Nanobody substitutions against a bacterial STAS/SEC14 domain-containing protein

A tryptophan on a helix marked the site studied on this bacterial STAS/SEC14 domain-containing protein, a surface made up of leucine-rich helices and neighbouring loops. All structures and outcomes came from computation, and none was measured experimentally.

Target sequence: MLTVKRIGENRLDIALQGKLDAMQMRTALDELVMQSAGIEHGLMLYDIVSFHLPSLSAIGVELSRLPAMLKLVKQFDRVAVLTDKQWIKTVSELEGALFPGLTIKAFERHQQDQAEAWLVG

Starting nanobody: QLQLVESGGGLVQAGGSMRLSCAASGSLSGYLVGWHRQAPGKQRELVAAILGEQTSYDDSVKGRFTISRDNTKNTVYLQMNSLKVEDTAVYYCARFHGKPTGPVAYWGQGTQVTVSS

Residues were numbered sequentially along each chain, without an antibody numbering scheme. Each round made substitutions in the working design, the best binder up to that point, and was compared with it.

Round 1 introduced p.Leu32Trp/p.Phe96Met. The binder's Leu32, in CDR1, had rested on target Ile59, and its Phe96, in CDR3, on target Leu63. Computed binding went down. The variant could not be placed reliably on the target; the bulky tryptophan, the loss of the phenyl ring, or both may have been responsible.

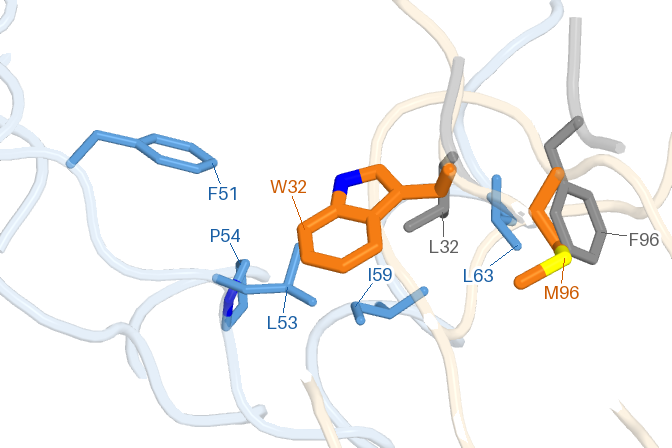
The p.Leu32Trp/p.Phe96Met variant on the earlier pose near target Ile59 and Leu63, with old side chains gray, new ones orange and target residues blue. The close-ups each come from a single predicted structure, whose polar contacts are dashed; the description keeps to bonds found in a majority of the models.

Round 2 made p.Leu51Tyr in CDR2, where the leucine had nestled against target Phe51, Leu53 and Trp87. The variant was predicted to bind worse. Its position was uncertain, and tyrosine was perhaps too large or too polar for that hydrophobic cluster.

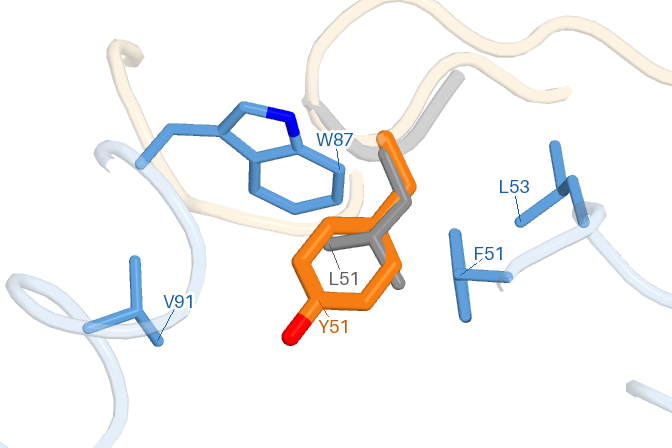
The p.Leu51Tyr substitution among target Phe51, Leu53 and Trp87.

Round 3 tested p.Ser56Phe in CDR2. The serine had touched target Leu53 and Leu56 and hydrogen-bonded to the backbone of target Pro54. This variant underperformed in silico. No dependable structure emerged, but phenylalanine could not have made that bond and probably needed more room.

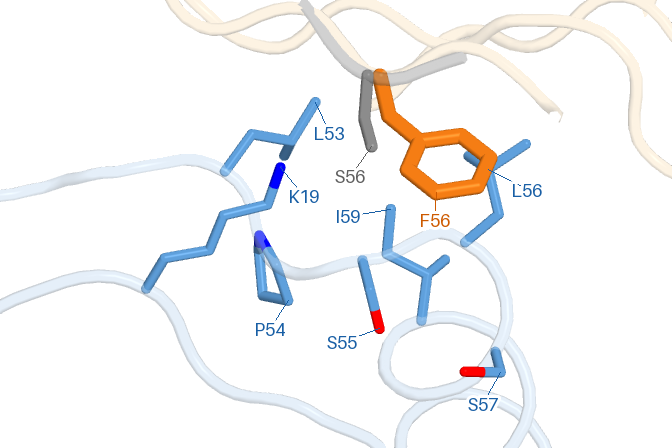
The p.Ser56Phe substitution on the earlier pose, beside target Leu53, Pro54 and Leu56.

In round 4, p.Gln54Glu replaced a CDR2 glutamine that lay against target Phe51 and Leu53. Computed binding went up, and the variant became the working design. Glutamate kept both contacts, reached target His52 and hydrogen-bonded to the backbone of target Leu53. Its carboxylate, a strong acceptor, likely suited the exposed edge of this loop.

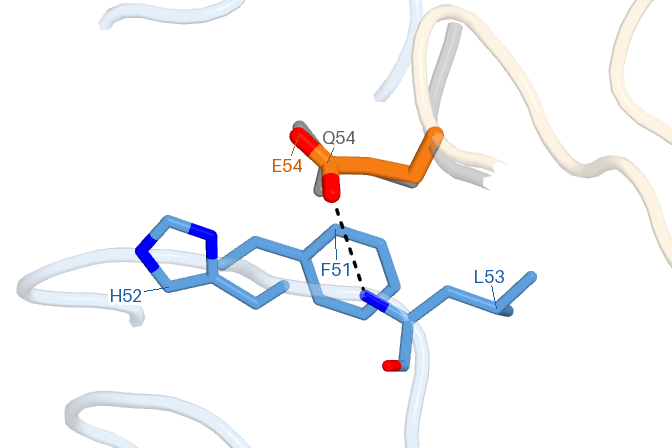
The p.Gln54Glu substitution with target Phe51, His52 and Leu53.

Round 5 made p.Pro100Glu in CDR3, where the proline had leaned on target Phe99. Predicted binding was about the same, and the proline was retained. The glutamate met target Lys74 instead, so one contact may simply have compensated for the other.

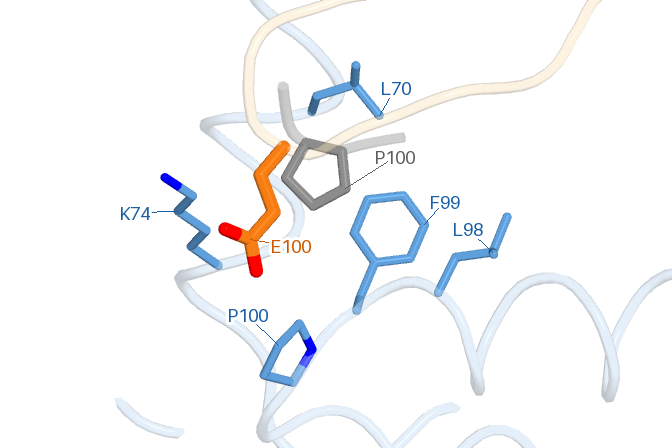
The p.Pro100Glu substitution near target Lys74 and Phe99.

Round 6 combined p.Leu32Phe/p.Ser56Arg. Binder Leu32 by then only grazed target Leu53 and Ile59, while binder Ser56 still engaged target Leu53, Leu56 and the Pro54 backbone. The pair was predicted to bind far worse. It gave no trustworthy pose. A long arginine plausibly disrupted the serine's close fit, though its effect was not isolated.

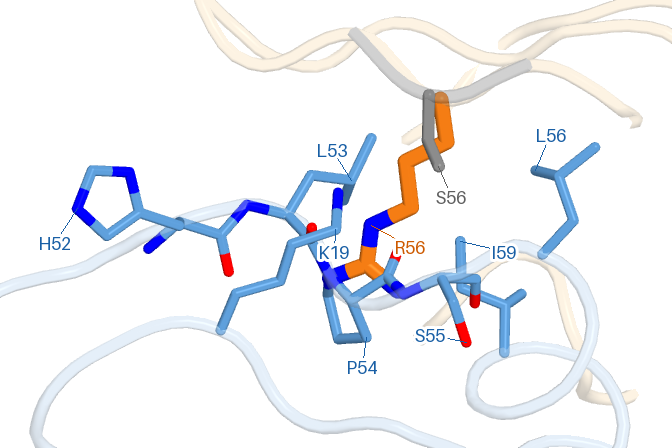
The p.Ser56Arg substitution on the earlier pose, near target Lys19, Leu53 and Pro54.

Round 7 tried p.Glu54Ile/p.Ser56Lys, at two CDR2 residues that had bonded to the backbone of target Leu53 and Pro54, respectively. Computed binding fell sharply. The complex could not be modelled with confidence, possibly because both links to the target loop were disturbed at once.

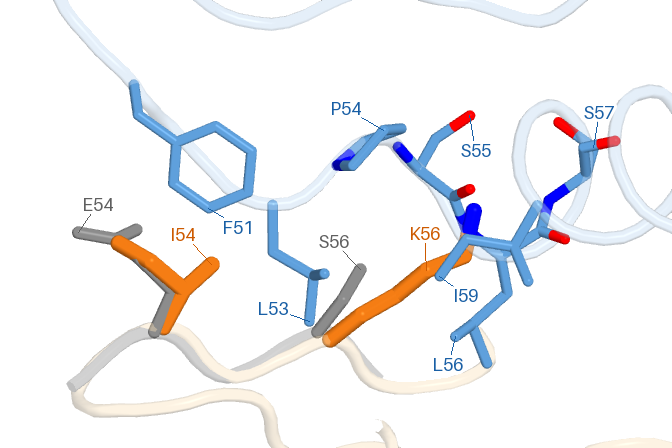
The p.Glu54Ile/p.Ser56Lys variant on the earlier pose, along target Phe51, Leu53 and Pro54.

Round 8 introduced p.Gly30Leu/p.Pro103Tyr. The CDR1 glycine had just brushed target Val91, and the CDR3 proline had no consistent partner. The variant outperformed the working design in silico, and both substitutions were carried forward. Binder Leu30 settled against target Trp87 and Val91, and binder Tyr103 against target Leu63 and Leu66. Elsewhere, binder Leu32 closed on target Leu53, and binder Glu54 and Ser56 gained hydrogen bonds to target His52 and Lys19, respectively. Covering more hydrophobic helix surface probably helped, although neither substitution could be credited alone.

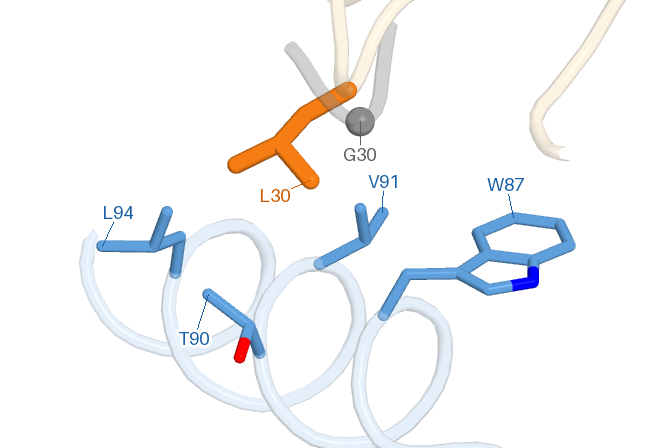
The p.Gly30Leu substitution beside target Trp87, Thr90, Val91 and Leu94.

Round 9 made p.Gly98Leu in CDR3, where the glycine had made only faint contact with the target's own Leu98. The result was predicted to bind far better and became the working design. The new leucine fitted among target Leu66, Leu70, Glu95 and Leu98, apparently filling a largely nonpolar space that glycine had left empty. That seemed to outweigh the lost contact between binder Pro100 and target Phe99.

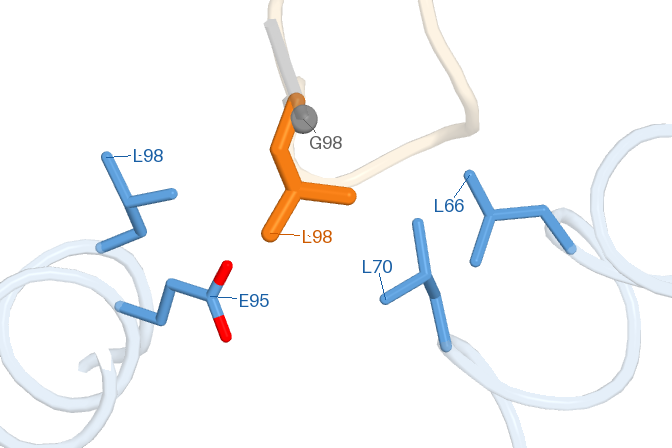
The p.Gly98Leu substitution among target Leu66, Leu70, Glu95 and Leu98.

Round 10 tested p.Glu54His/p.Thr101Leu. The glutamate had lain along target Phe51, His52 and Leu53, hydrogen-bonding to the last two, and the CDR3 threonine had skimmed target Pro67 and Leu70. The variant underperformed badly in silico. With no reliable structure, the loss could not be assigned to either position.

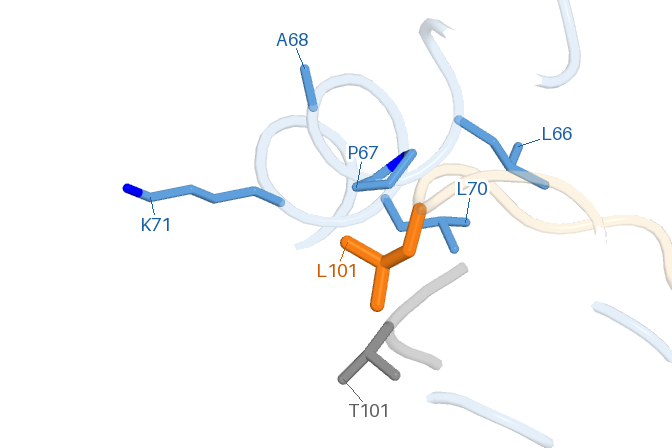
The p.Thr101Leu substitution on the earlier pose, near target Pro67, Leu70 and Lys71.

In round 11, p.Glu54Tyr alone replaced that glutamate on target Phe51, His52 and Leu53. Computed binding was essentially unchanged, so glutamate stayed. Tyrosine touched the same residues plus target Trp87 and traded the earlier hydrogen bonds for one to the backbone of target Phe51. Binder Glu53 also gained a hydrogen bond to target Trp87. A negative charge therefore seemed dispensable at binder position 54 when packing and hydrogen bonding made up for it.

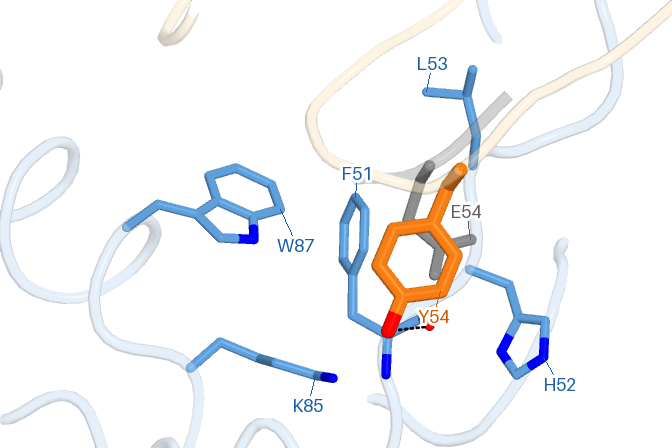
The p.Glu54Tyr substitution with target Phe51, His52, Leu53 and Trp87.

Round 12 combined p.Glu54Leu/p.Lys99Ala, changing the glutamate bonded to target His52 and Leu53 and a CDR3 lysine that lightly touched target Leu70. The variant was predicted to bind much worse. It had no settled placement. Leucine's inability to form side-chain hydrogen bonds was a likely factor, though losing the lysine may also have mattered.

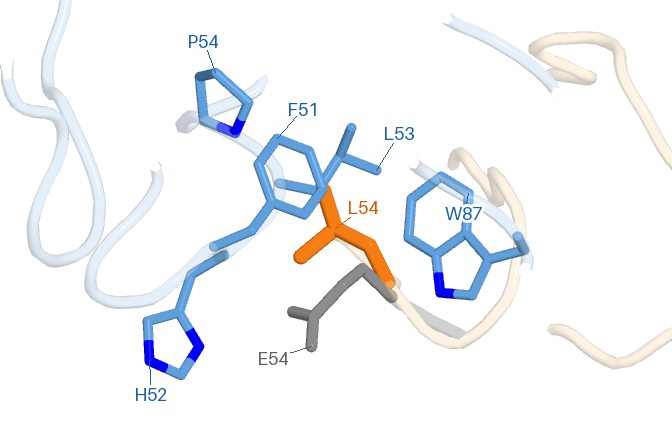
The p.Glu54Leu substitution on the earlier pose, beside target Phe51, His52 and Leu53.

Round 13 made p.Leu98Pro, at the CDR3 leucine seated among target Leu66, Leu70, Glu95 and Leu98. Computed binding went down. Proline kept only glancing contact with target Glu95 and Leu98, which suggested that its compact ring was too short to fill the space.

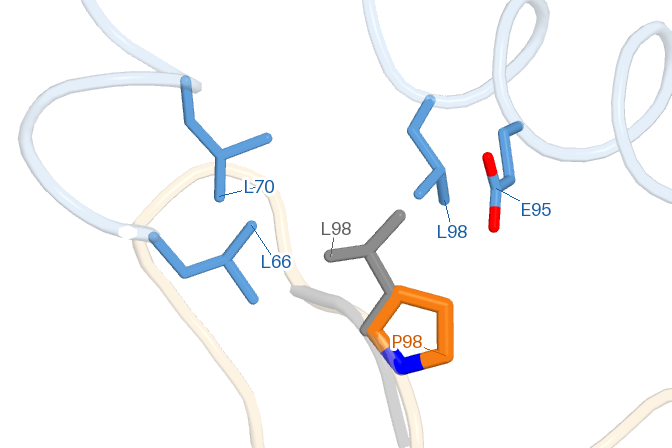
The p.Leu98Pro substitution facing target Leu66, Leu70, Glu95 and Leu98.

Round 14 tried p.Glu53Ser/p.Thr101Leu. The CDR2 glutamate had formed a salt bridge with target Lys85, and the threonine had sat at the fringe of target Pro67 and Leu70. In silico, the pair underperformed by a wide margin. No convincing pose was obtained; the missing charge, added bulk in CDR3, or both could have explained the drop.

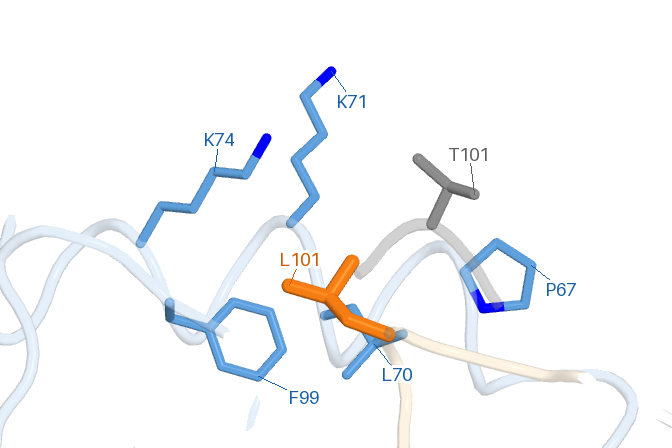
The p.Thr101Leu substitution on the earlier pose, near target Pro67, Leu70 and Lys74.

Round 15 introduced p.Glu53Trp/p.Tyr103Phe, where the glutamate had paired with target Lys85 and the tyrosine had covered target Leu63 and Leu66. Computed binding dropped steeply. Phenylalanine kept both leucine contacts, whereas tryptophan lost the salt bridge and scarcely reached target Trp87. Binder Pro100 regained target Phe99, and binder Leu32 slipped off target Leu53. The lost salt bridge looked the likelier cause, but a role for the tyrosine hydroxyl was not excluded.

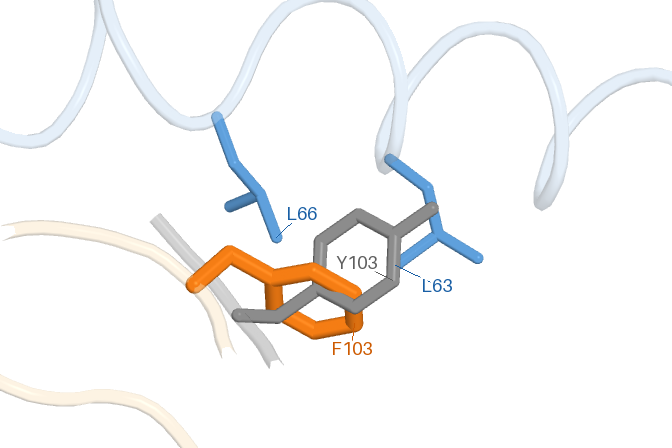
The p.Tyr103Phe substitution against target Leu63 and Leu66.

Round 16 tested p.Leu30Gln/p.Ser56Leu. The leucine had rested on target Val91, while the serine had touched target Leu53 and bonded to target Lys19 and the Pro54 backbone. The variant was predicted to bind far worse. Its arrangement was unclear, but it put a polar group at a hydrophobic contact and removed a bonding hydroxyl, either of which may have hurt.

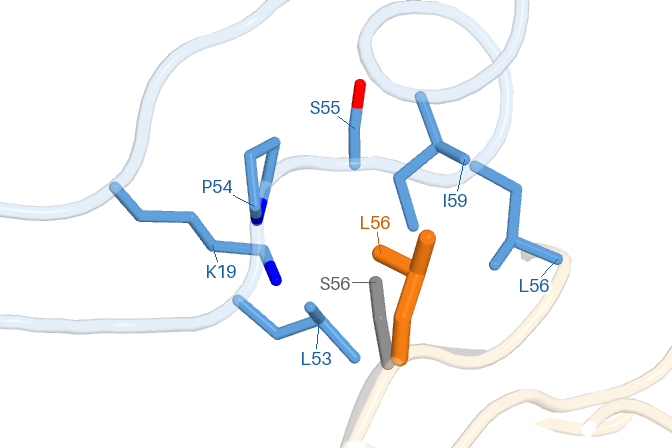
The p.Ser56Leu substitution on the earlier pose, beside target Lys19, Leu53 and Pro54.

Round 17 made p.Glu54Ile/p.Lys99Ser, replacing the glutamate along target Phe51, His52 and Leu53 and the lysine that brushed target Leu70. Computed binding went down a long way. No reliable complex resulted. As in round 12, a nonpolar residue may have cost the loop hydrogen bonds, but the lysine had again changed too.

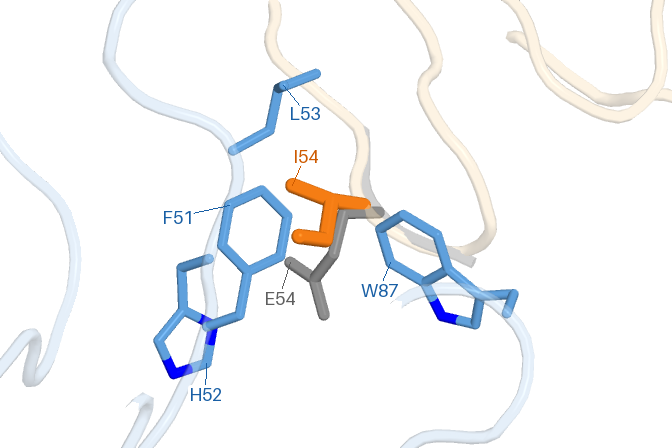
The p.Glu54Ile substitution on the earlier pose, near target Phe51, His52 and Leu53.

Round 18 tried p.Thr101Phe, at the CDR3 threonine that grazed target Pro67 and Leu70. The variant heavily underperformed in silico and could not be positioned with confidence. Such light contacts did not explain so large a loss; the ring may have crowded the helix or altered the shape of CDR3.

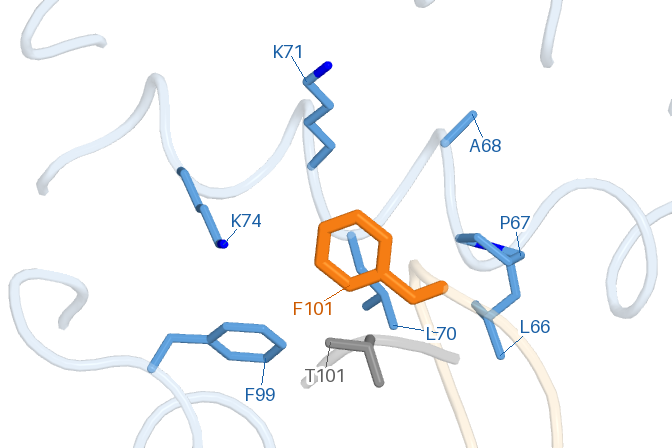
The p.Thr101Phe substitution on the earlier pose, near target Pro67, Leu70 and Lys71.

The best design overall was that of round 9, carrying p.Gly30Leu/p.Gln54Glu/p.Gly98Leu/p.Pro103Tyr. It was predicted to bind far better than the start, and its interface was modelled with confidence.

Final sequence: QLQLVESGGGLVQAGGSMRLSCAASGSLSLYLVGWHRQAPGKQRELVAAILGEETSYDDSVKGRFTISRDNTKNTVYLQMNSLKVEDTAVYYCARFHLKPTGYVAYWGQGTQVTVSS

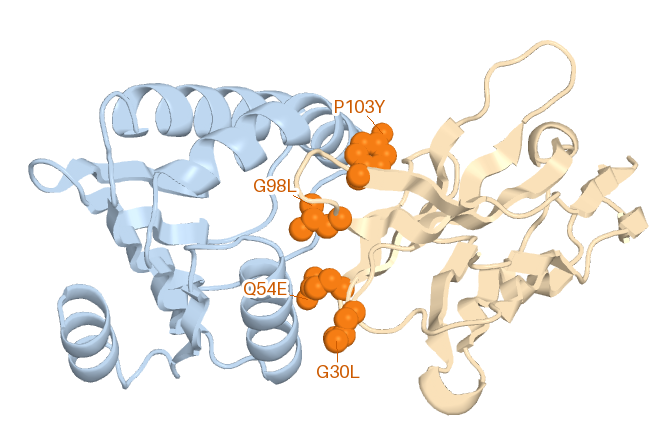
The whole final complex, with the target pale blue, the binder pale orange and side chains that differ from the start as orange spheres.

Against the target's helices, the predictions favored substantial hydrophobic side chains. Binder Leu98, between target Leu66, Leu70, Glu95 and Leu98, was the clearest case. Binder Phe96 and Tyr103 shared target Leu63, binder Leu30 covered target Val91, and the untested framework Leu46 met target Leu56. Along the target's loops, binder Leu32 and Leu51 supplied packing, and the predictions favored polar groups in CDR2: glutamate at 53 for target Lys85, glutamate or tyrosine at 54 to bond to the target backbone, and a small serine at 56 for target Lys19 and Pro54.

In the binder, single substitutions argued against tyrosine at 51, phenylalanine at 56 or 101, and glycine or proline at 98. The predictions also disfavored aromatics at 32, loss of the charge at 53, aliphatic residues at 54 and other large residues at 56 or 101, though that evidence came only from paired substitutions.